# A nanobody against the β-sheet face of a DUF3224 protein

The surface this nanobody covers, on a DUF3224 domain-containing protein from Thermocrispum agreste, is built mostly of β-strands, with loops at the edges. It presents aromatic and aliphatic side chains alongside polar and charged ones.

Target sequence: MTDNTLTVQTWDEHIVSGSKGTPRVAHAHATYEYAGLIEGASIADALLYYAETGDDGDSTSFALERIEGTVEGRKGSFIVRHEYRISAATHHVSSTFTVVPGSATGELTGMTGSGTTSGSSQTMNYTFEPVFG

Starting nanobody: EVQLVESGGGLVQPGGSLRLSCAASDYSFFFVEMGWYRQAPGKGREFVAAIKLNGSADYADSVKGRFTISRDNSKNTVYLQMNSLRAEDTAVYYCAAKGPFSPDFDYWGQGTQVTVSS

Folding the sequences together gives this model.
């Protein structure tokens, strides 16, 4: 049995507005490796809101992520939009994500769907419910 | 749970050098930034140096030119080379790390004592 996981491969983050210790926006450029229902690699760009206290935020952090590989054995690429919730106290990150309409290519053309991610470190678990077109 | 373990502390004379090391207990963990803080008796914990995964480093003004931070990403290990040590550098040195999505350092070691004394 293969768990549905994604693993951070690279992470390049810097503050783009504001300064450390204040409410601020950071940009993260990241790459991931997917296993399970999705197999492949992705590139993500996130805008992360960090509150002054470093506490749980609302869903103001978000990312676009382009995934290339297979979904249930069908080869192609697609883009998802994430909305994040981050807990500094527990080191837990979760998101809900949706496939950007019209973004899927190859054998995935016309695919829609949604899912979640959650985890507290480099490797996160995900769910994904694809709808093939 | 991952643990950060410091080593390399000790007693050294002024002008001497020490190299601190800090390793994660689980190589599968991935820290996007690692660093060092220190706390002298009766004082608050202060920033010393930090290094990002891409090698970009930042230093407190008080240690620039004397301390060098480096990391070995394959071992989840960060190092602090401390040269030209002064009495003011006497402190417990703490390793710190953060993973992706974390706003601040949220993994901490237990500390290693550095004492600079003649």
């Amino acid at each position: 049995m293969t768990d549905n996981t994604l693993t951070v491969q690279t992470w390049d983050e810097h503050i783009v507005s504001g300064s450390k210790g204040t409410p601020r926006v950071a940009h993260a450029h990241a790459t991931y490796e997917y296993a399970g229902l999705i197999e492949g690699a992705s590139i993500a760009d996130a805008l992360l809101y960090y509150a002054e206290t470093g506490d749980d935020g609302d869903s103001t952090s978000f990312a676009l992520e382009r995934i290339e590989g297979t979904v249930e054995g069908r080869k192609g690429s697609f883009i998802v939009r994430h909305e994040y919730r981050i807990s500094a106290a527990t080191h837990h990150v979760s998101s809900t994500f949706t496939v950007v309409p019209g973004s899927a290519t190859g054998e995935l053309t016309g695919m829609t769907g949604s899912g979640t991610t959650s985890g507290s470190s480099q490797t996160m678990n995900y769910t994904f419910e694809p709808v093939f077109g | 749970e991952v643990q950060l373990v410091e080593s390399g502390g000790g007693l050294v004379q002024p002008g001497g050098s020490l190299r601190l090391s800090c390793a994660a207990s689980d190589y599968s963990f991935f820290f996007v930034e690692m660093g060092w803080y220190r706390q002298a008796p009766g004082k608050g914990r202060e920033f010393v140096a930090a290094i990002k995964l891409n090698g970009s480093a930042d230093y407190a003004d008080s240690v620039k030119g004397r301390f060098t931070i480096s990391r070995d990403n394959s071992k989840n290990t960060v190092y602090l080379q401390m040269n030209s040590l002064r009495a003011e550098d006497t402190a417990v040195y703490y390793c710190a790390a953060k993973g992706p999505f974390s706003p601040d350092f949220d993994y901490w070691g237990q500390g290693t004592q550095v004492t600079v004394s003649s």

Every structure here is modelled, and every verdict on binding is a prediction from that model rather than a measurement. Numbering is sequential along each chain and follows no antibody scheme. The starting nanobody is the first running best.

## D106G

Asp106, in the binder's CDR3, lies against target His91 and hydrogen-bonds to it. Scoring D106G suggests essentially unchanged binding, and the replacement is not kept. Glycine only grazes His91, so the hydrogen bond probably contributes little.

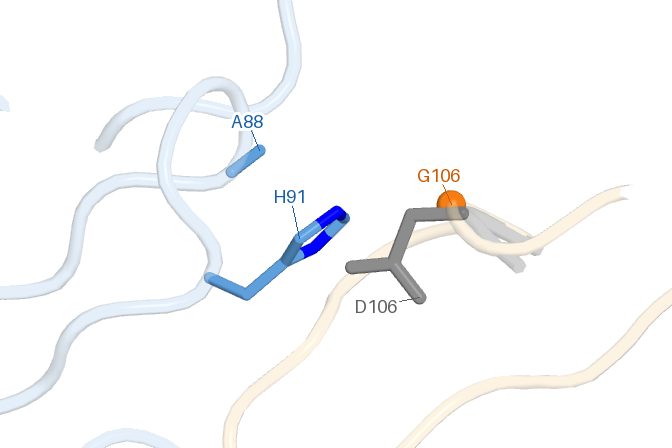
D106G beside target Ala88 and His91, with the old side chain gray, the new residue orange and target residues blue. In every panel, a dashed line is a polar contact in that particular model; only those that persist from model to model count as bonds in the text.

## V32L, L53F and D104Y

Binder Val32 in CDR1 rests on target Trp11, which Leu53 in CDR2 just reaches, while Asp104 in CDR3 brushes target Lys20 and Arg24. Carrying all three replacements, the binder is predicted to attach far less firmly, and they are dropped. No reliable pose emerges. Each side chain grows, so crowding is plausible, but none can be singled out.

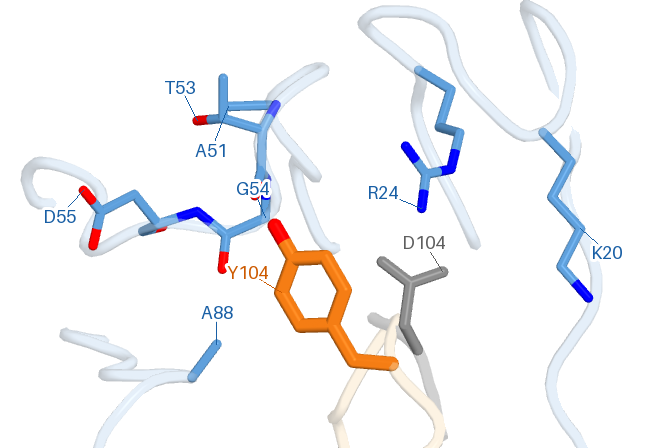
D104Y laid onto the earlier design's pose, near target Lys20, Arg24 and Asp55.

## P103N

Binder Pro103 sits against target Tyr50 and Gly54, its backbone hydrogen-bonded to target Arg24. Evaluated in the model, P103N hurts binding, so proline stays. Asparagine still bonds to Arg24, but the packing goes, the pose shifts and binder Asp106 loses its bond to target His91. The proline ring likely both supplies a nonpolar surface and braces the loop.

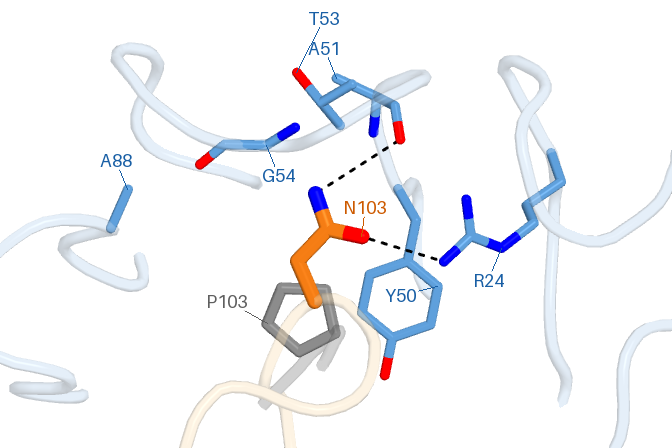
P103N with target Arg24, Tyr50 and Gly54.

## F101D

Binder Phe101 nestles among target Trp11, Leu48, Tyr84, Ile86 and Val93. The predicted affinity of the F101D variant comes out far behind the running best. The model cannot place the binder with confidence, presumably because a short carboxylate leaves this hydrophobic pocket unfilled and is costly to strip of water. Phenylalanine stays.

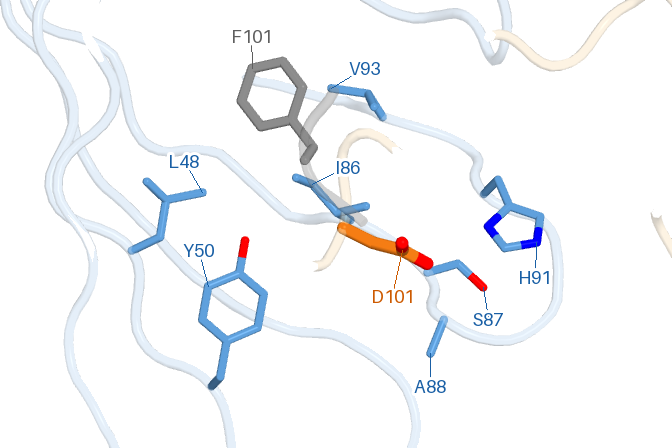
F101D with target Leu48, Tyr50, Ile86 and Val93.

## S102H

Binder Ser102 makes only glancing contact with target Tyr50. Here S102H keeps predicted binding about steady and is not carried forward. Histidine leans on target His91 and hydrogen-bonds to its backbone, but these contacts may only repay the cost of accommodating the ring.

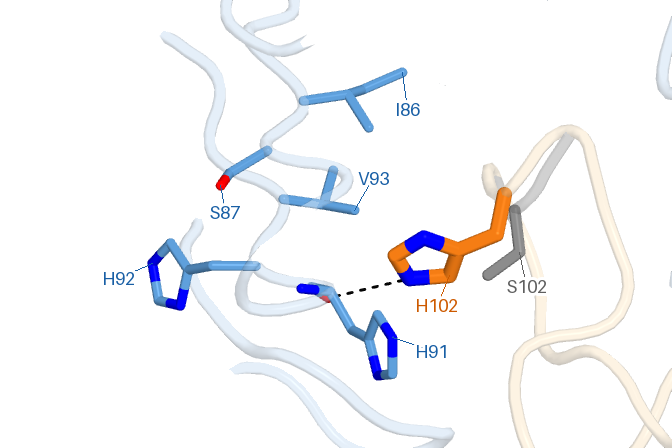
S102H near target Ile86, His91 and Val93.

## S102G

This design removes the side chain of the same serine, which skims target Tyr50. Scoring S102G suggests much the same binding, so the running best stands.

The pose nevertheless shifts, and the glycine backbone hydrogen-bonds to target Glu13 and Tyr50. Binder Phe29 and Phe30 meet target His91 and Ser121 respectively, and binder Lys52 forms a salt bridge with target Asp12. Meanwhile, hydrogen bonds from binder Lys52, Pro103 and Asp106 to target Glu13, Arg24 and His91 disappear. The gains and losses seem to cancel.

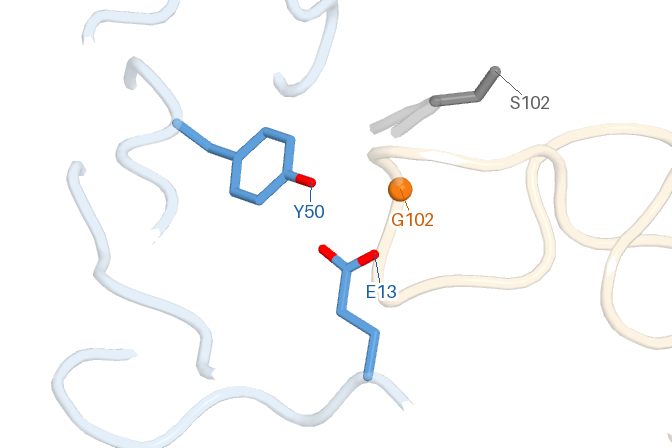
S102G with target Glu13 and Tyr50.

## S102N

Binder Ser102, with its light touch on target Tyr50, now becomes asparagine. Carrying S102N, the binder is expected to attach more firmly, and this becomes the running best.

The pose shifts with nearly the same exchange of contacts as for glycine, including the backbone bonds to target Glu13 and Tyr50, although binder Lys52 simply lies against target Asp12. Since glycine makes those bonds too, the contacts do not explain the advantage. Asparagine may favor the required backbone shape while leaving the loop less flexible.

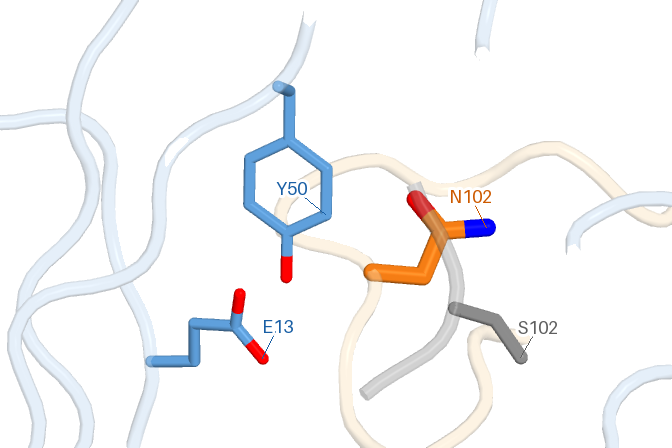
S102N with target Glu13 and Tyr50.

## V32T

Binder Val32 rests on target Trp11, and threonine exchanges one of its methyl groups for a hydroxyl. On evaluation, V32T hurts predicted binding and is set aside. The contact with Trp11 persists, so the likely cost is a polar group where the indole ring had a nonpolar neighbor.

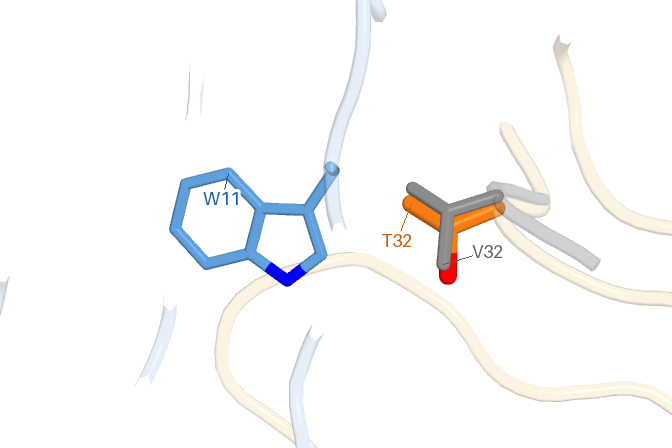
V32T beside target Trp11.

## V32L, K98Y and N102Y

Binder Val32 contacts target Trp11, binder Lys98 grazes target Glu13, and the backbone of binder Asn102 bonds to target Glu13 and Tyr50. The computed affinity of the triple variant falls far behind the running best, and it is discarded. There is no dependable pose to inspect. V32L also appears in the earlier triple with a similar outcome, but neither design separates it from its bulky companions.

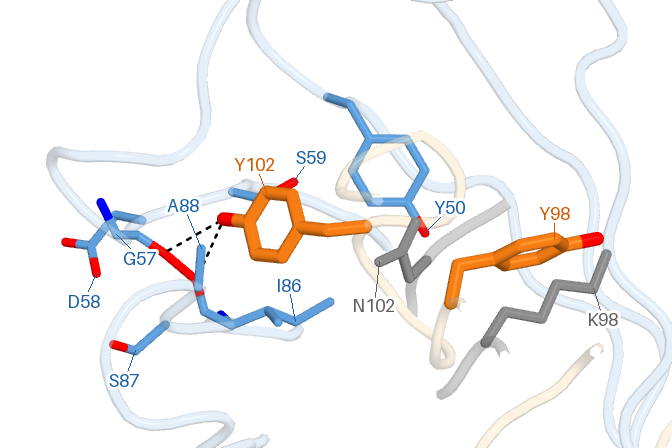
N102Y and K98Y, with target residues including Tyr50, Asp58 and Ile86.

## N102L

Binder Asn102, whose backbone bonds to target Glu13 and Tyr50, gives way to a nonpolar residue of similar size. Here N102L lowers predicted binding, so asparagine stays.

Leucine loses those bonds and settles against target His91 and Ser121. As the pose shifts, binder Phe29 moves from target His91 to Gln122, and binder Phe30 leaves target Ser121 and Gln122 for Thr10 and Trp11. Burying the leucine may draw the loops into a less favorable arrangement.

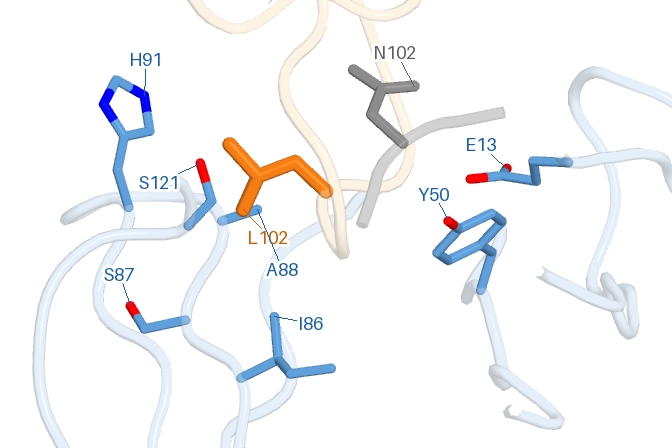
N102L with target Glu13, Tyr50, His91 and Ser121.

## P100F

Binder Pro100 in CDR3 lies against target Trp11. Scoring P100F suggests better binding, and it joins S102N in the running best.

Phenylalanine keeps the Trp11 contact and also reaches target Val8, Val93 and Met124. Binder Leu53 lets go of Val8, and backbone bonds from binder Phe101 to target Glu13 and from binder Asn102 to target Tyr50 are lost. Covering more of the hydrophobic patch apparently outweighs these losses.

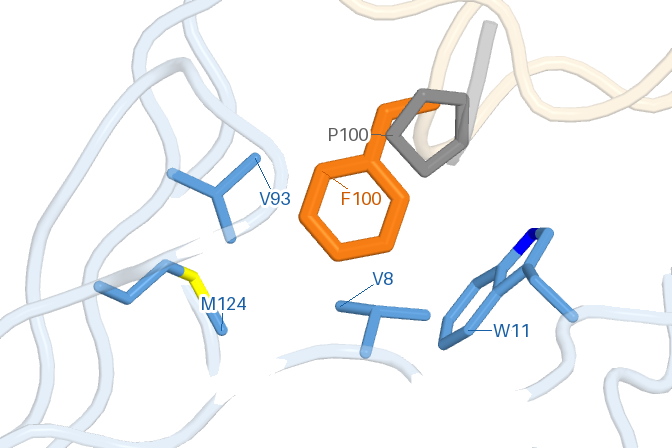
P100F among target Val8, Trp11, Val93 and Met124.

## S28D, V32T and N54D

Binder Ser28 just reaches target Ser121, while binder Val32 and Asn54 rest on target Trp11 and Thr10 respectively. Evaluated together, the replacements help predicted binding, and all three are carried forward.

Asp28 makes no lasting target contact, and Thr32 and Asp54 keep their predecessors' partners. Elsewhere, binder Asp104 gains a salt bridge to target Arg24, and binder Pro103 loses contact with target His14. The bridge may contribute, but no single replacement can take the credit. V32T was unfavorable alone, so either its companions compensate or it costs less with Phe100 present.

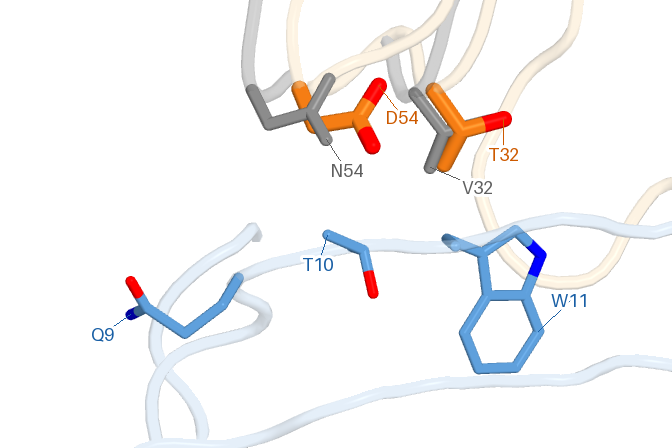
N54D and V32T beside target Gln9, Thr10 and Trp11.

## T32S

Binder Thr32 sits on target Trp11, and serine removes its methyl group. The predicted affinity of the T32S variant comes out far behind the running best, so threonine stays. Serine still touches Trp11, and the contacts alone do not explain so large a drop. Together with V32T on its own, the result suggests that nonpolar bulk on a β-branched side chain matters here.

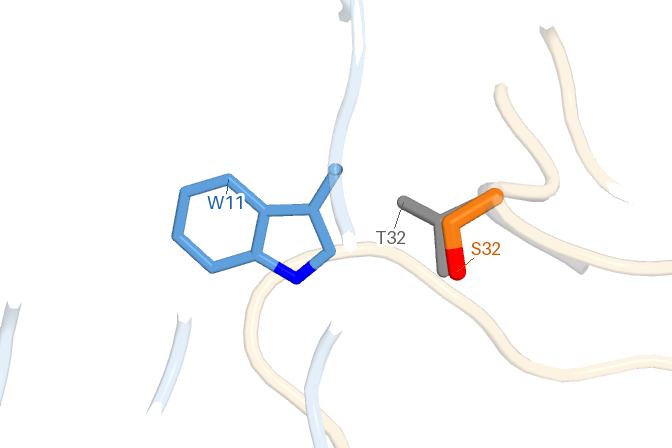
T32S beside target Trp11.

## D104E

Binder Asp104 lies against target Lys20 and forms a salt bridge with target Arg24. Here D104E keeps computed binding roughly steady and is not adopted. Glutamate preserves both contacts, probably because these long, flexible partners can adjust to an extra methylene.

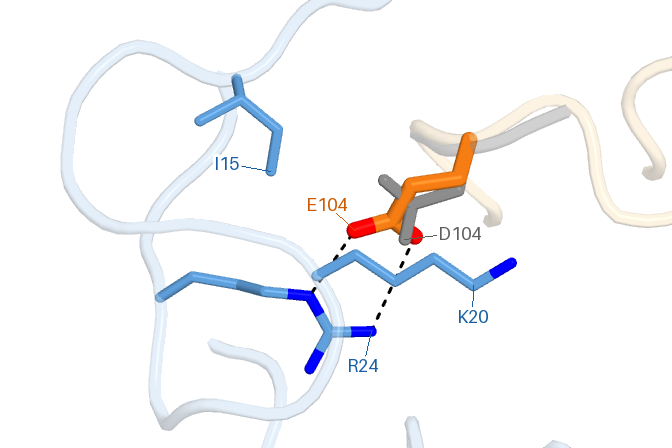
D104E with target Ile15, Lys20 and Arg24.

## F29S, K98Q and F100V

Binder Phe29 rests on target His91, binder Lys98 bonds to the backbone of target Glu13, and binder Phe100 covers target Val8, Trp11 and Met124. Scoring this design suggests far poorer binding, and it is rejected.

Ser29 finds no stable partner, Gln98 only brushes Glu13, and Val100 contacts Trp11 and target Ser121, which binder Phe30 releases. Losing aromatic packing and a hydrogen bond together is a plausible cause, though their shares cannot be separated.

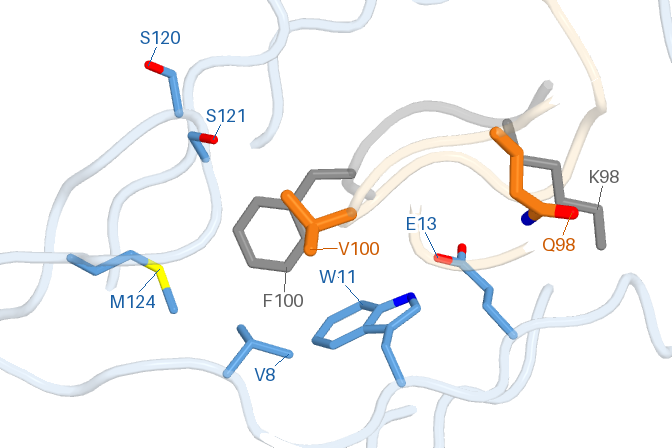
F100V and K98Q with target Val8, Trp11, Glu13 and Met124.

## The best design and what the target wants

The best design overall carries S28D, V32T, N54D, P100F and S102N. It is predicted to bind far better than the starting nanobody, and its interface is modelled with confidence.

Final nanobody: EVQLVESGGGLVQPGGSLRLSCAASDYDFFFTEMGWYRQAPGKGREFVAAIKLDGSADYADSVKGRFTISRDNSKNTVYLQMNSLRAEDTAVYYCAAKGFFNPDFDYWGQGTQVTVSS

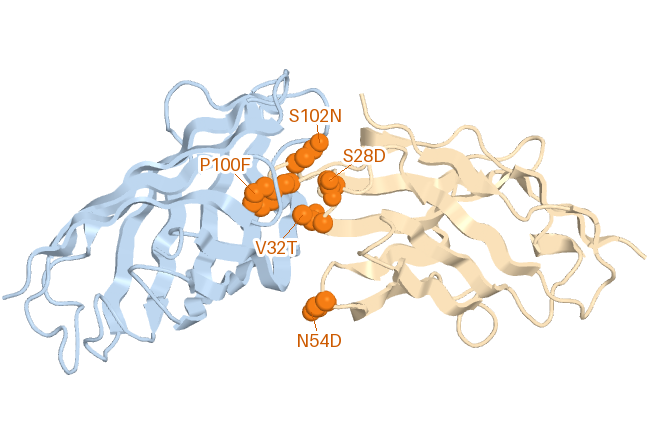
The whole final complex, with the target pale blue, the binder pale orange and side chains that differ from the start as orange spheres.

The predictions favor an aromatic pair in CDR3, with Phe100 over target Val8, Trp11 and Met124, and Phe101 in the adjoining pocket lined by target Leu48, Tyr84, Ile86 and Val93. Next along the loop, they favor asparagine at 102, its backbone bonded to target Glu13 and Tyr50, and proline at 103. Binder position 32 does best with a compact, β-branched side chain against Trp11.

Around this core, binder Phe29 and Phe30 add packing, binder Lys52 pairs with target Asp12, and binder Lys98 bonds to the backbone of target Glu13. Acidic residues at binder positions 104 and 106 meet target Arg24 and Lys20, with either acid serving at 104. Most of these outer contacts are untested individually in the final pose.

The predictions argue against putting aspartate into the hydrophobic pocket, shrinking binder position 32 to serine, placing leucine at 102 or trading the proline at 103 for asparagine. They also disfavor the combinations that enlarge several interface side chains at once or strip away aromatic rings.